User: The target is the transcriptional regulator SlyA from Brevibacillus.

Target sequence: MTKQIVSEDSIGFMLGQTYRKIVYLLSSRLKDFDITTEQFSLLYQLDKQDGINQKELAHRTSKDQPSTTRILDALYKKGLIHKKTSENDRRAFLLFLTDAGKEMVKQTLPIEQQTIQEALQNISDADLAFMKQLLQQMSENAQKQIES

Starting binder: SRPAADRELARRIERMRELLDELEALLAAGGSRDEARRPARAFRALVTSDGAKRAVSESGDEKARQQFWLLRIAFGKAVRENGINVRQ

Every structure and outcome here is a computed prediction, with no experimental confirmation.

In the binder's fourth helix, Gln66 rests against the target's Thr98. Q66K: keep or toss, going by predicted binding?

Advisor: Toss; predicted binding worsens sharply. No reliable bound arrangement emerges, so there are no new contacts to read. A longer, positively charged side chain may fit poorly beside Thr98.

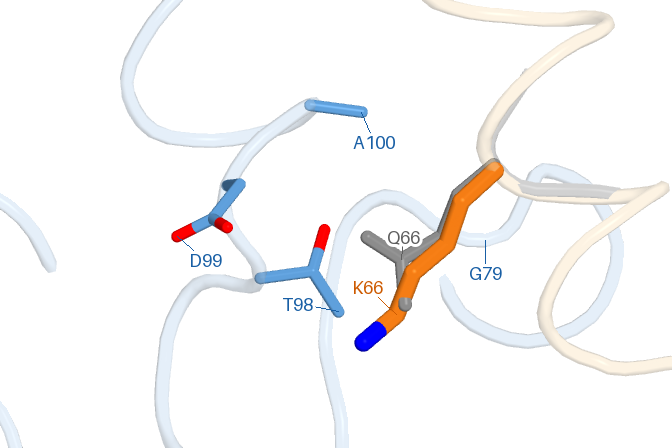
Q66K laid onto the earlier pose near the target's Thr98 and Ala100, with the old side chain gray, the new one orange and target residues blue. Here and below, any dashes link polar atoms that lie close in one sampled model; the text follows the consensus of the predictions, so the two can differ.

User: One turn along that helix, Leu70 sits against the target's Ala100 and Glu103. What's the predicted binding verdict on L70A?

Advisor: Unfavorable: much weaker binding is expected, and the complex becomes uncertain. Alanine is probably too short to cover the surface that leucine buries. The starting design remains the current lead.

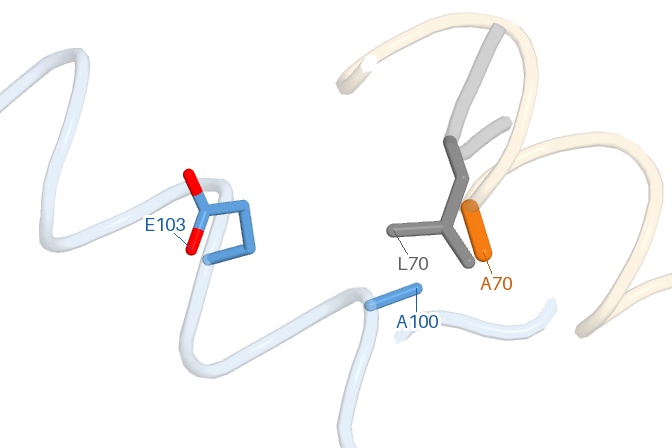
L70A beside the target's Ala100 and Glu103.

User: Farther along, the binder's Arg80 touches the target's Ile111 and lies close to its Arg29. Would R80F be predicted to disrupt binding?

Advisor: No, it enhances predicted binding. Phe80 lies against the target's Arg29, Phe33 and Ile111. The replacement likely removes repulsion between positive charges while giving nonpolar neighbors a ring to pack against. This variant becomes the current lead.

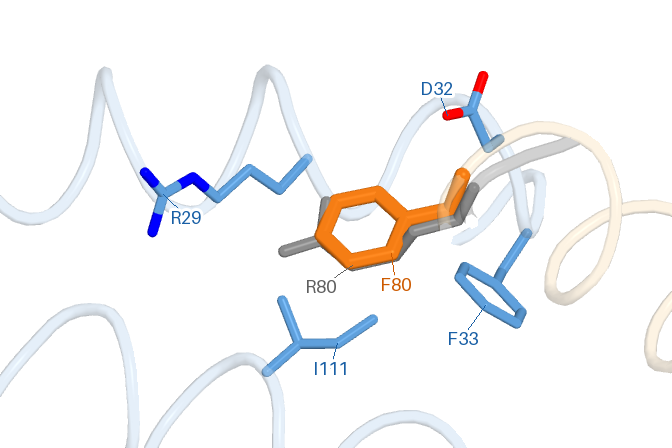
R80F among the target's Arg29, Phe33 and Ile111.

User: Back at the binder's Leu70, against the target's Ala100 and Glu103, might the L70F variant be expected to bind more poorly?

Advisor: No; it should bind better. Phe70 keeps those contacts and also reaches the target's Asp99. Elsewhere, the binder's Arg65 gains a hydrogen bond to the backbone of the target's Lys77, while Phe80 slips off Phe33. The broader ring probably covers this patch more fully, since even acidic residues offer carbon atoms for packing. L70F joins R80F in the current lead.

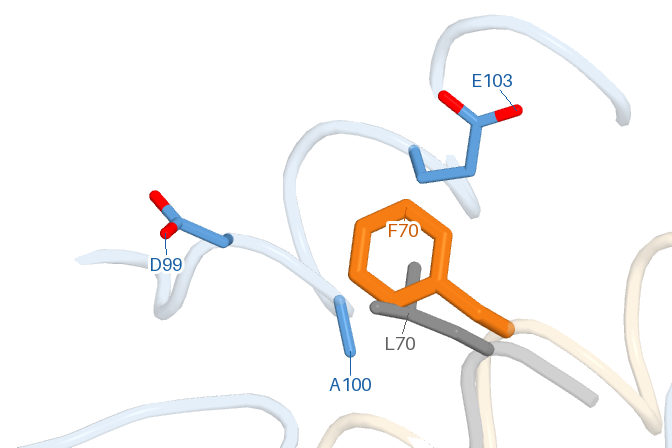
L70F with the target's Asp99, Ala100 and Glu103.

User: With Phe70 now covering the target's Asp99, Ala100 and Glu103, could F70Y weaken the predicted interaction?

Advisor: Yes, it likely weakens it. Tyr70 still meets Asp99 and Glu103 but loses Ala100. The added hydroxyl may shift the ring away from that small nonpolar side chain. Phenylalanine stays.

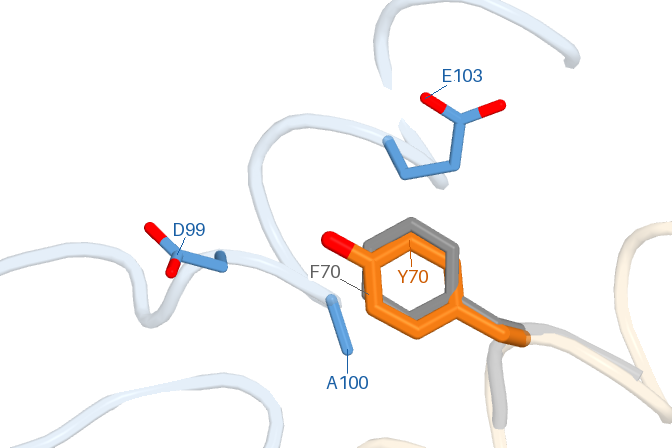
F70Y beside the target's Asp99, Ala100 and Glu103.

User: The binder's own Lys77, also in the fourth helix, only grazes the target's Phe33 and Gln107. After K77A, how well is this binder expected to bind?

Advisor: Probably far less well than before. Alanine brushes the same residues, so the contacts don't explain the drop. The current lead keeps its lysine.

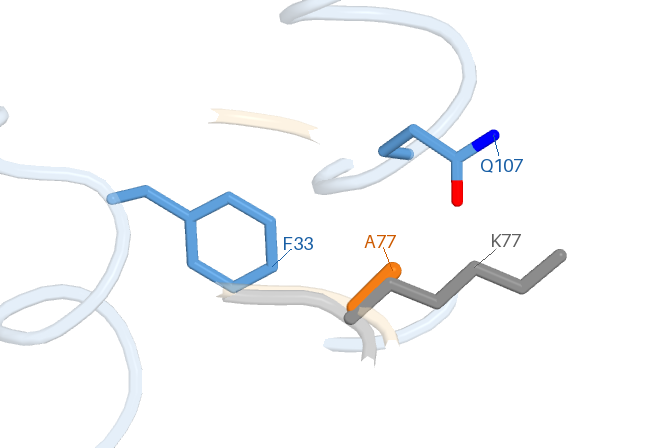
K77A near the target's Phe33 and Gln107.

User: Take that same lysine, with its light touch on the target's Phe33 and Gln107. K77G: keep or toss?

Advisor: Toss; predicted binding falls steeply, and the binder has no dependable placement. Glycine can loosen a helix, but helix-friendly alanine also fares badly, which suggests the lysine side chain itself contributes something.

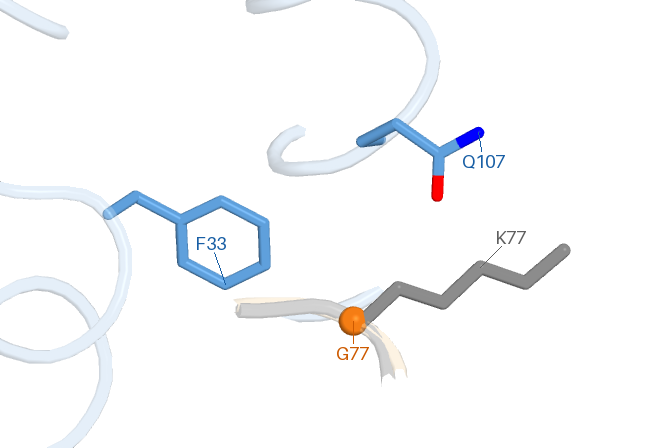
K77G near the target's Phe33 and Gln107.

User: The binder's Trp69 contacts the target's Asp34, Lys78, Leu80 and Met104, and hydrogen-bonds to the Lys78 backbone. On the same helix, Gly76 skims the target's Asp32 and Phe33. What's the verdict on W69Y with G76L?

Advisor: Unfavorable: far weaker predicted binding, with no trustworthy complex. Leucine may crowd a close approach to the target, but this variant alone cannot show which replacement is responsible. Neither is carried forward.

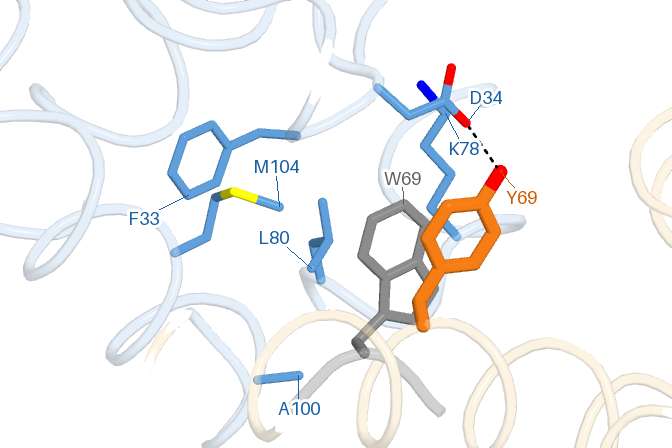
W69Y with the target's Asp34, Lys78, Leu80 and Met104.

User: Starting again from Trp69, with its hydrogen bond to the target's Lys78 backbone and its packing on Asp34, Lys78, Leu80 and Met104, would W69F disrupt binding?

Advisor: Yes, predicted binding is severely disrupted. Phe69 touches only the target's Lys78 and Gly79. The binder's Ile73 trades Phe33 for Ala100, while its Lys77 and Phe80 settle on Phe33. Arg65 loses its backbone hydrogen bond, and Arg87 its salt bridge to the target's Asp32. This partly polar site may need a ring that can donate a hydrogen bond, which phenylalanine cannot. The current lead is unchanged.

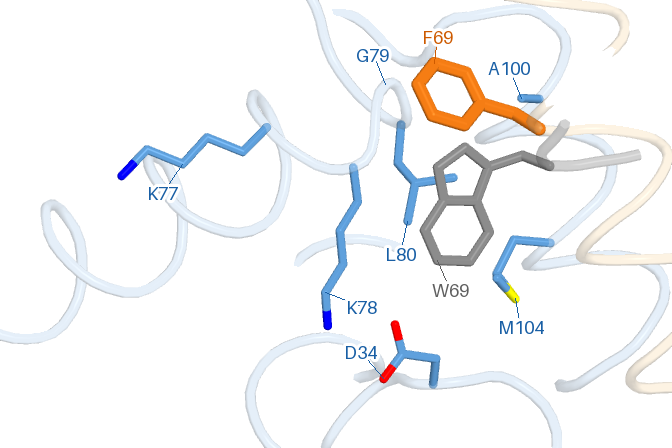
W69F near the target's Asp34, Lys78, Gly79 and Leu80.

User: The binder's Gly76 makes only glancing contact with the target's Asp32 and Phe33. Might the G76Q variant be expected to bind more poorly?

Advisor: Yes, much poorer binding is expected, and no convincing docked arrangement appears. Glycine's lack of a side chain probably lets the helix lie close to the target, leaving no room for glutamine. Gly76 stays.

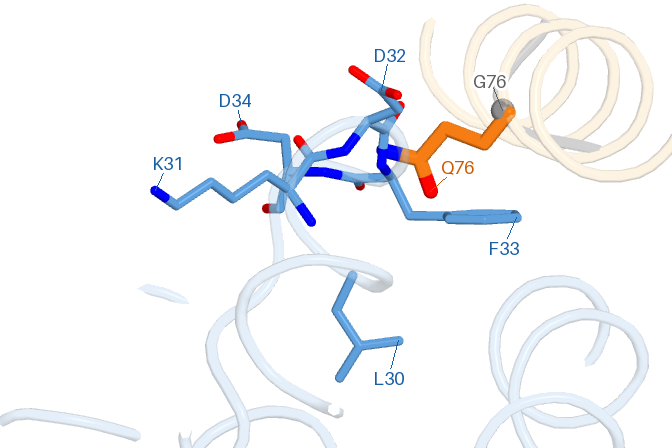
G76Q laid onto the earlier pose beside the target's Asp32 and Phe33.

User: Returning to the binder's Lys77, at the edge of the target's Phe33 and Gln107, could K77F weaken the interaction?

Advisor: Yes, it likely weakens it greatly, leaving the predicted placement uncertain. A large ring serves no better than a small residue here. Lysine's charge or slender, flexible shape may matter, though its sparse contacts don't say why. It is retained.

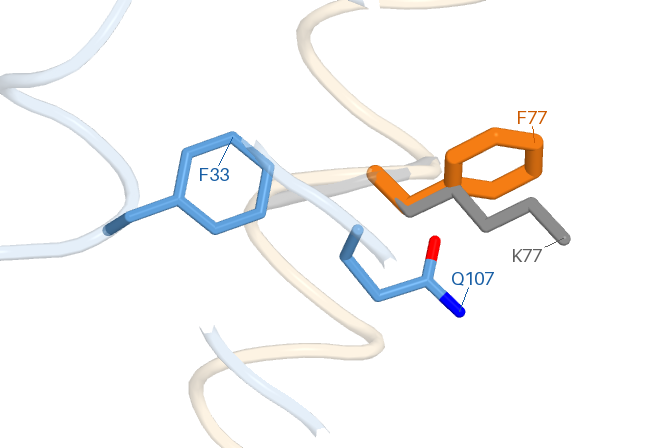
K77F near the target's Phe33 and Gln107.

User: Trp69 still sits among the target's Asp34, Lys78, Leu80 and Met104, bonded to the Lys78 backbone. In a binder loop, Arg87 touches the target's Lys31 and forms a salt bridge with Asp32. After W69Y with R87D, how well does this binder bind?

Advisor: Probably better than before, according to the prediction. Tyr69 hydrogen-bonds to Asp34 and packs against Asp34, Lys78 and Leu80, while Asp87 forms a salt bridge with Lys31. Arg44, from the binder's second helix, now pairs with Asp32, although it also approaches the positive Lys31. Arg65 gains contact with Lys78, and Gln66 loses a hydrogen bond to the target's Gly79 backbone.

Tyrosine's hydroxyl plausibly supplies the donor that phenylalanine lacks, and aspartate complements Lys31, but neither replacement can take the credit alone. Since tyrosine is tolerated here, suspicion for the earlier pair's drop falls on G76L. Both W69Y and R87D enter the current lead.

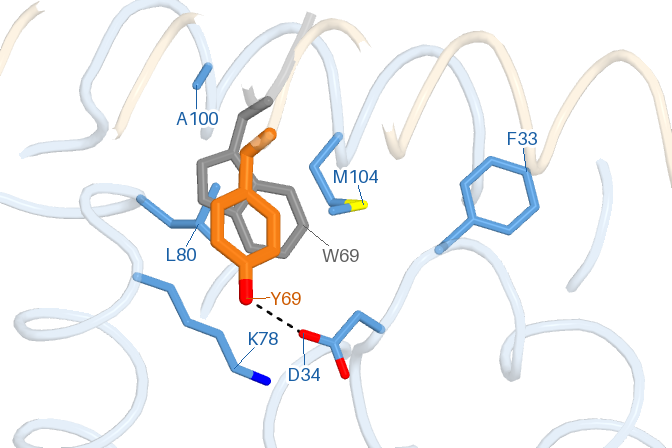
W69Y with the target's Asp34, Lys78 and Leu80.

User: Arg44 now pairs with the target's Asp32 and lies against the like-charged Lys31. Gln66 touches the target's Thr98 and Ala100, hydrogen-bonding to the Ala100 backbone. R44Y with Q66E: keep or toss?

Advisor: Toss; predicted binding is far worse, and the complex cannot be modelled with confidence. Tyrosine cannot form the salt bridge, and glutamate swaps an amide for a negative charge near the target's Asp99. Either or both could be responsible.

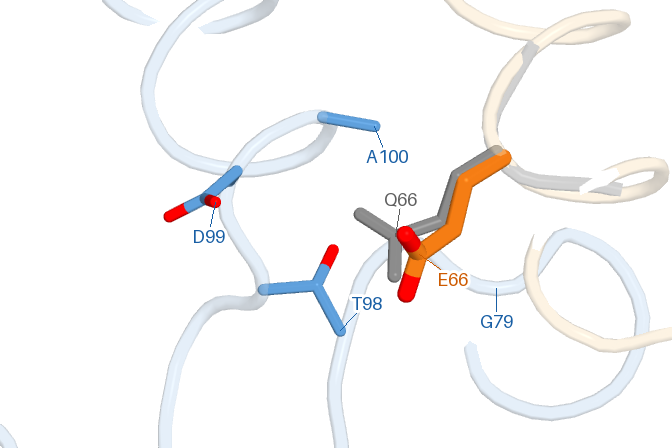
Q66E laid onto the earlier pose near the target's Thr98, Asp99 and Ala100.

User: The binder's Gly76 lightly touches the target's Asp32 and Phe33, while Phe80 rests on Arg29, Ile111 and Gln114. What's the binding verdict on G76R with F80R?

Advisor: Unfavorable: much weaker predicted binding, without a credible bound structure. Arg76 probably crowds the close approach, and Arg80 would restore a positive charge beside Arg29. Both ideas fit earlier variants, but their shares cannot be separated. The current lead stands.

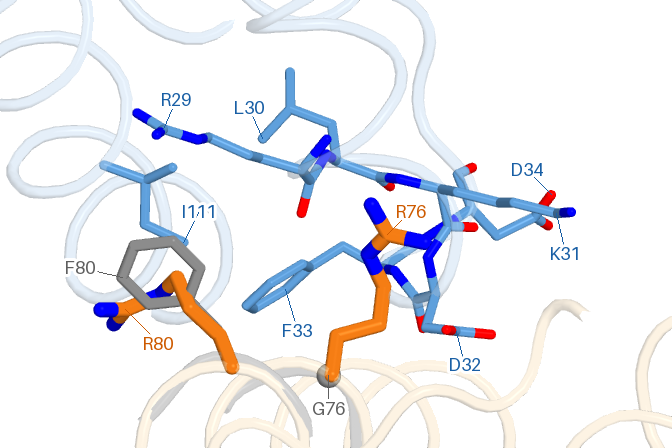
F80R and G76R laid onto the earlier pose near the target's Arg29, Asp32, Phe33 and Ile111.

User: Consider Gln66 by itself, against the target's Thr98 and Ala100 and bonded to the Ala100 backbone. Would Q66M disrupt binding?

Advisor: Yes, heavily, in the prediction. Met66 keeps only the packing on Ala100, losing Thr98 and the hydrogen bond. Methionine is similar in size, so the neutral, polar amide is probably what suits this spot, consistent with the lysine and glutamate variants. Glutamine stays.

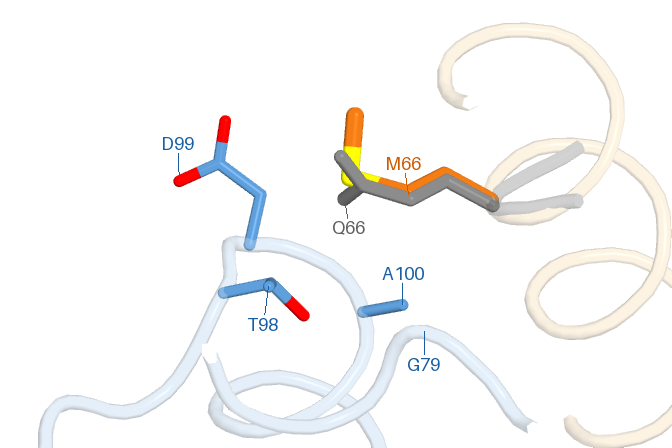
Q66M beside the target's Thr98 and Ala100.

User: In the fourth helix, Arg72 lies against the target's Asp34 and forms a salt bridge with it. Might the R72K variant be expected to bind more poorly?

Advisor: Yes, far poorer binding is expected, although Lys72 keeps both the packing and the salt bridge. The binder's Arg65 loses its contacts with the target's Lys77, Lys78 and Gly79, while Tyr69 gains a hydrogen bond to that Lys77 backbone. Arginine's broader head may hold the helix in a better position, but the local contacts don't account for the drop. Arg72 is kept.

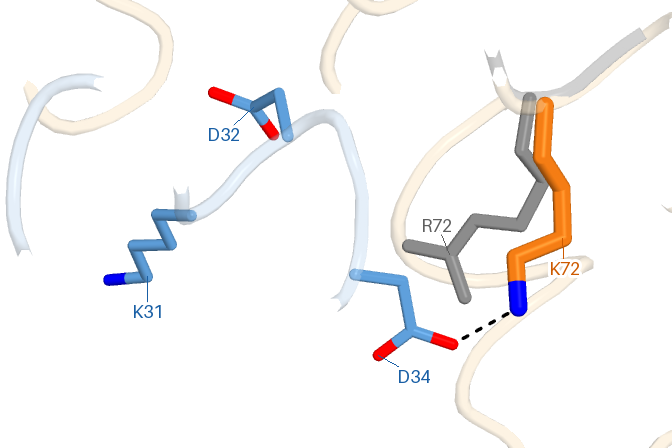
R72K near the target's Asp32 and Asp34.

User: The binder's Phe80 covers the target's Arg29, Ile111 and Gln114. Could F80M weaken the interaction?

Advisor: Yes, it likely weakens it. In the prediction, Met80 touches only Arg29, and Arg65 again loses its hold on the target's Lys77 to Gly79. A thin, flexible chain probably spans this patch less well than a flat ring. Phenylalanine remains.

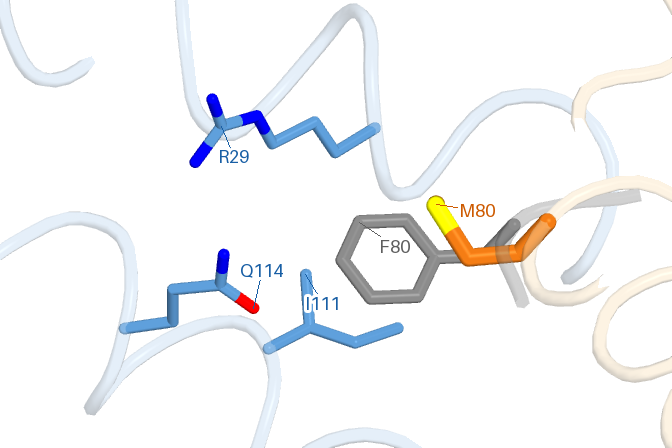
F80M with the target's Arg29, Ile111 and Gln114.

User: Which design is best overall, and what does this target want from a binder?

Advisor: The best carries R80F, L70F, W69Y and R87D, and is predicted to bind far better than the starting design.

Its sequence: SRPAADRELARRIERMRELLDELEALLAAGGSRDEARRPARAFRALVTSDGAKRAVSESGDEKARQQFYFLRIAFGKAVFENGINVDQ

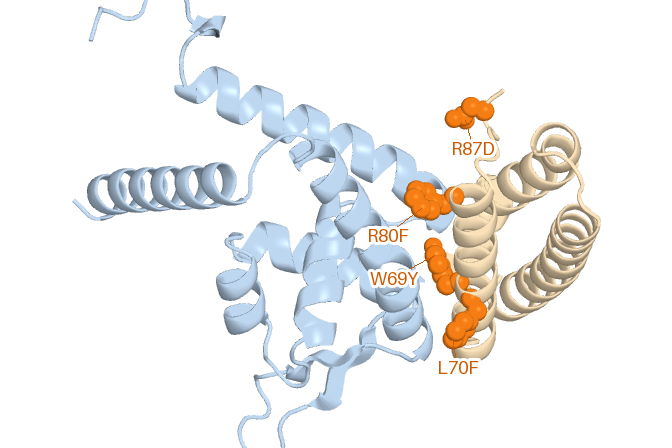
The whole final complex, with the target pale blue, the binder pale orange and side chains that differ from the start as orange spheres.

The predictions favor an interface carried mainly by the binder's fourth helix. Phenylalanine suits position 70, over the target's Asp99, Ala100 and Glu103, and position 80, against Arg29, Ile111 and Gln114. Between them, Ile73 packs on the target's Phe33, Glu103, Met104 and Gln107, though it is never varied.

Polar positions appear just as particular. The predictions favor glutamine at 66 for the Ala100 backbone, an aromatic hydrogen-bond donor at 69, and arginine at 72 for Asp34. Tyr69 is favored in combination with Asp87, which pairs with the target's Lys31. The binder's Arg44 and Arg65 add links to the target's Asp32 and Lys77 backbone. Gly76 and the binder's Lys77 are best left alone despite their light contact.

The predictions disfavor bulk at 76, alanine or tyrosine at 70, phenylalanine at 69, a charged or nonpolar substitute at 66, lysine at 72, and methionine or a positive charge at 80.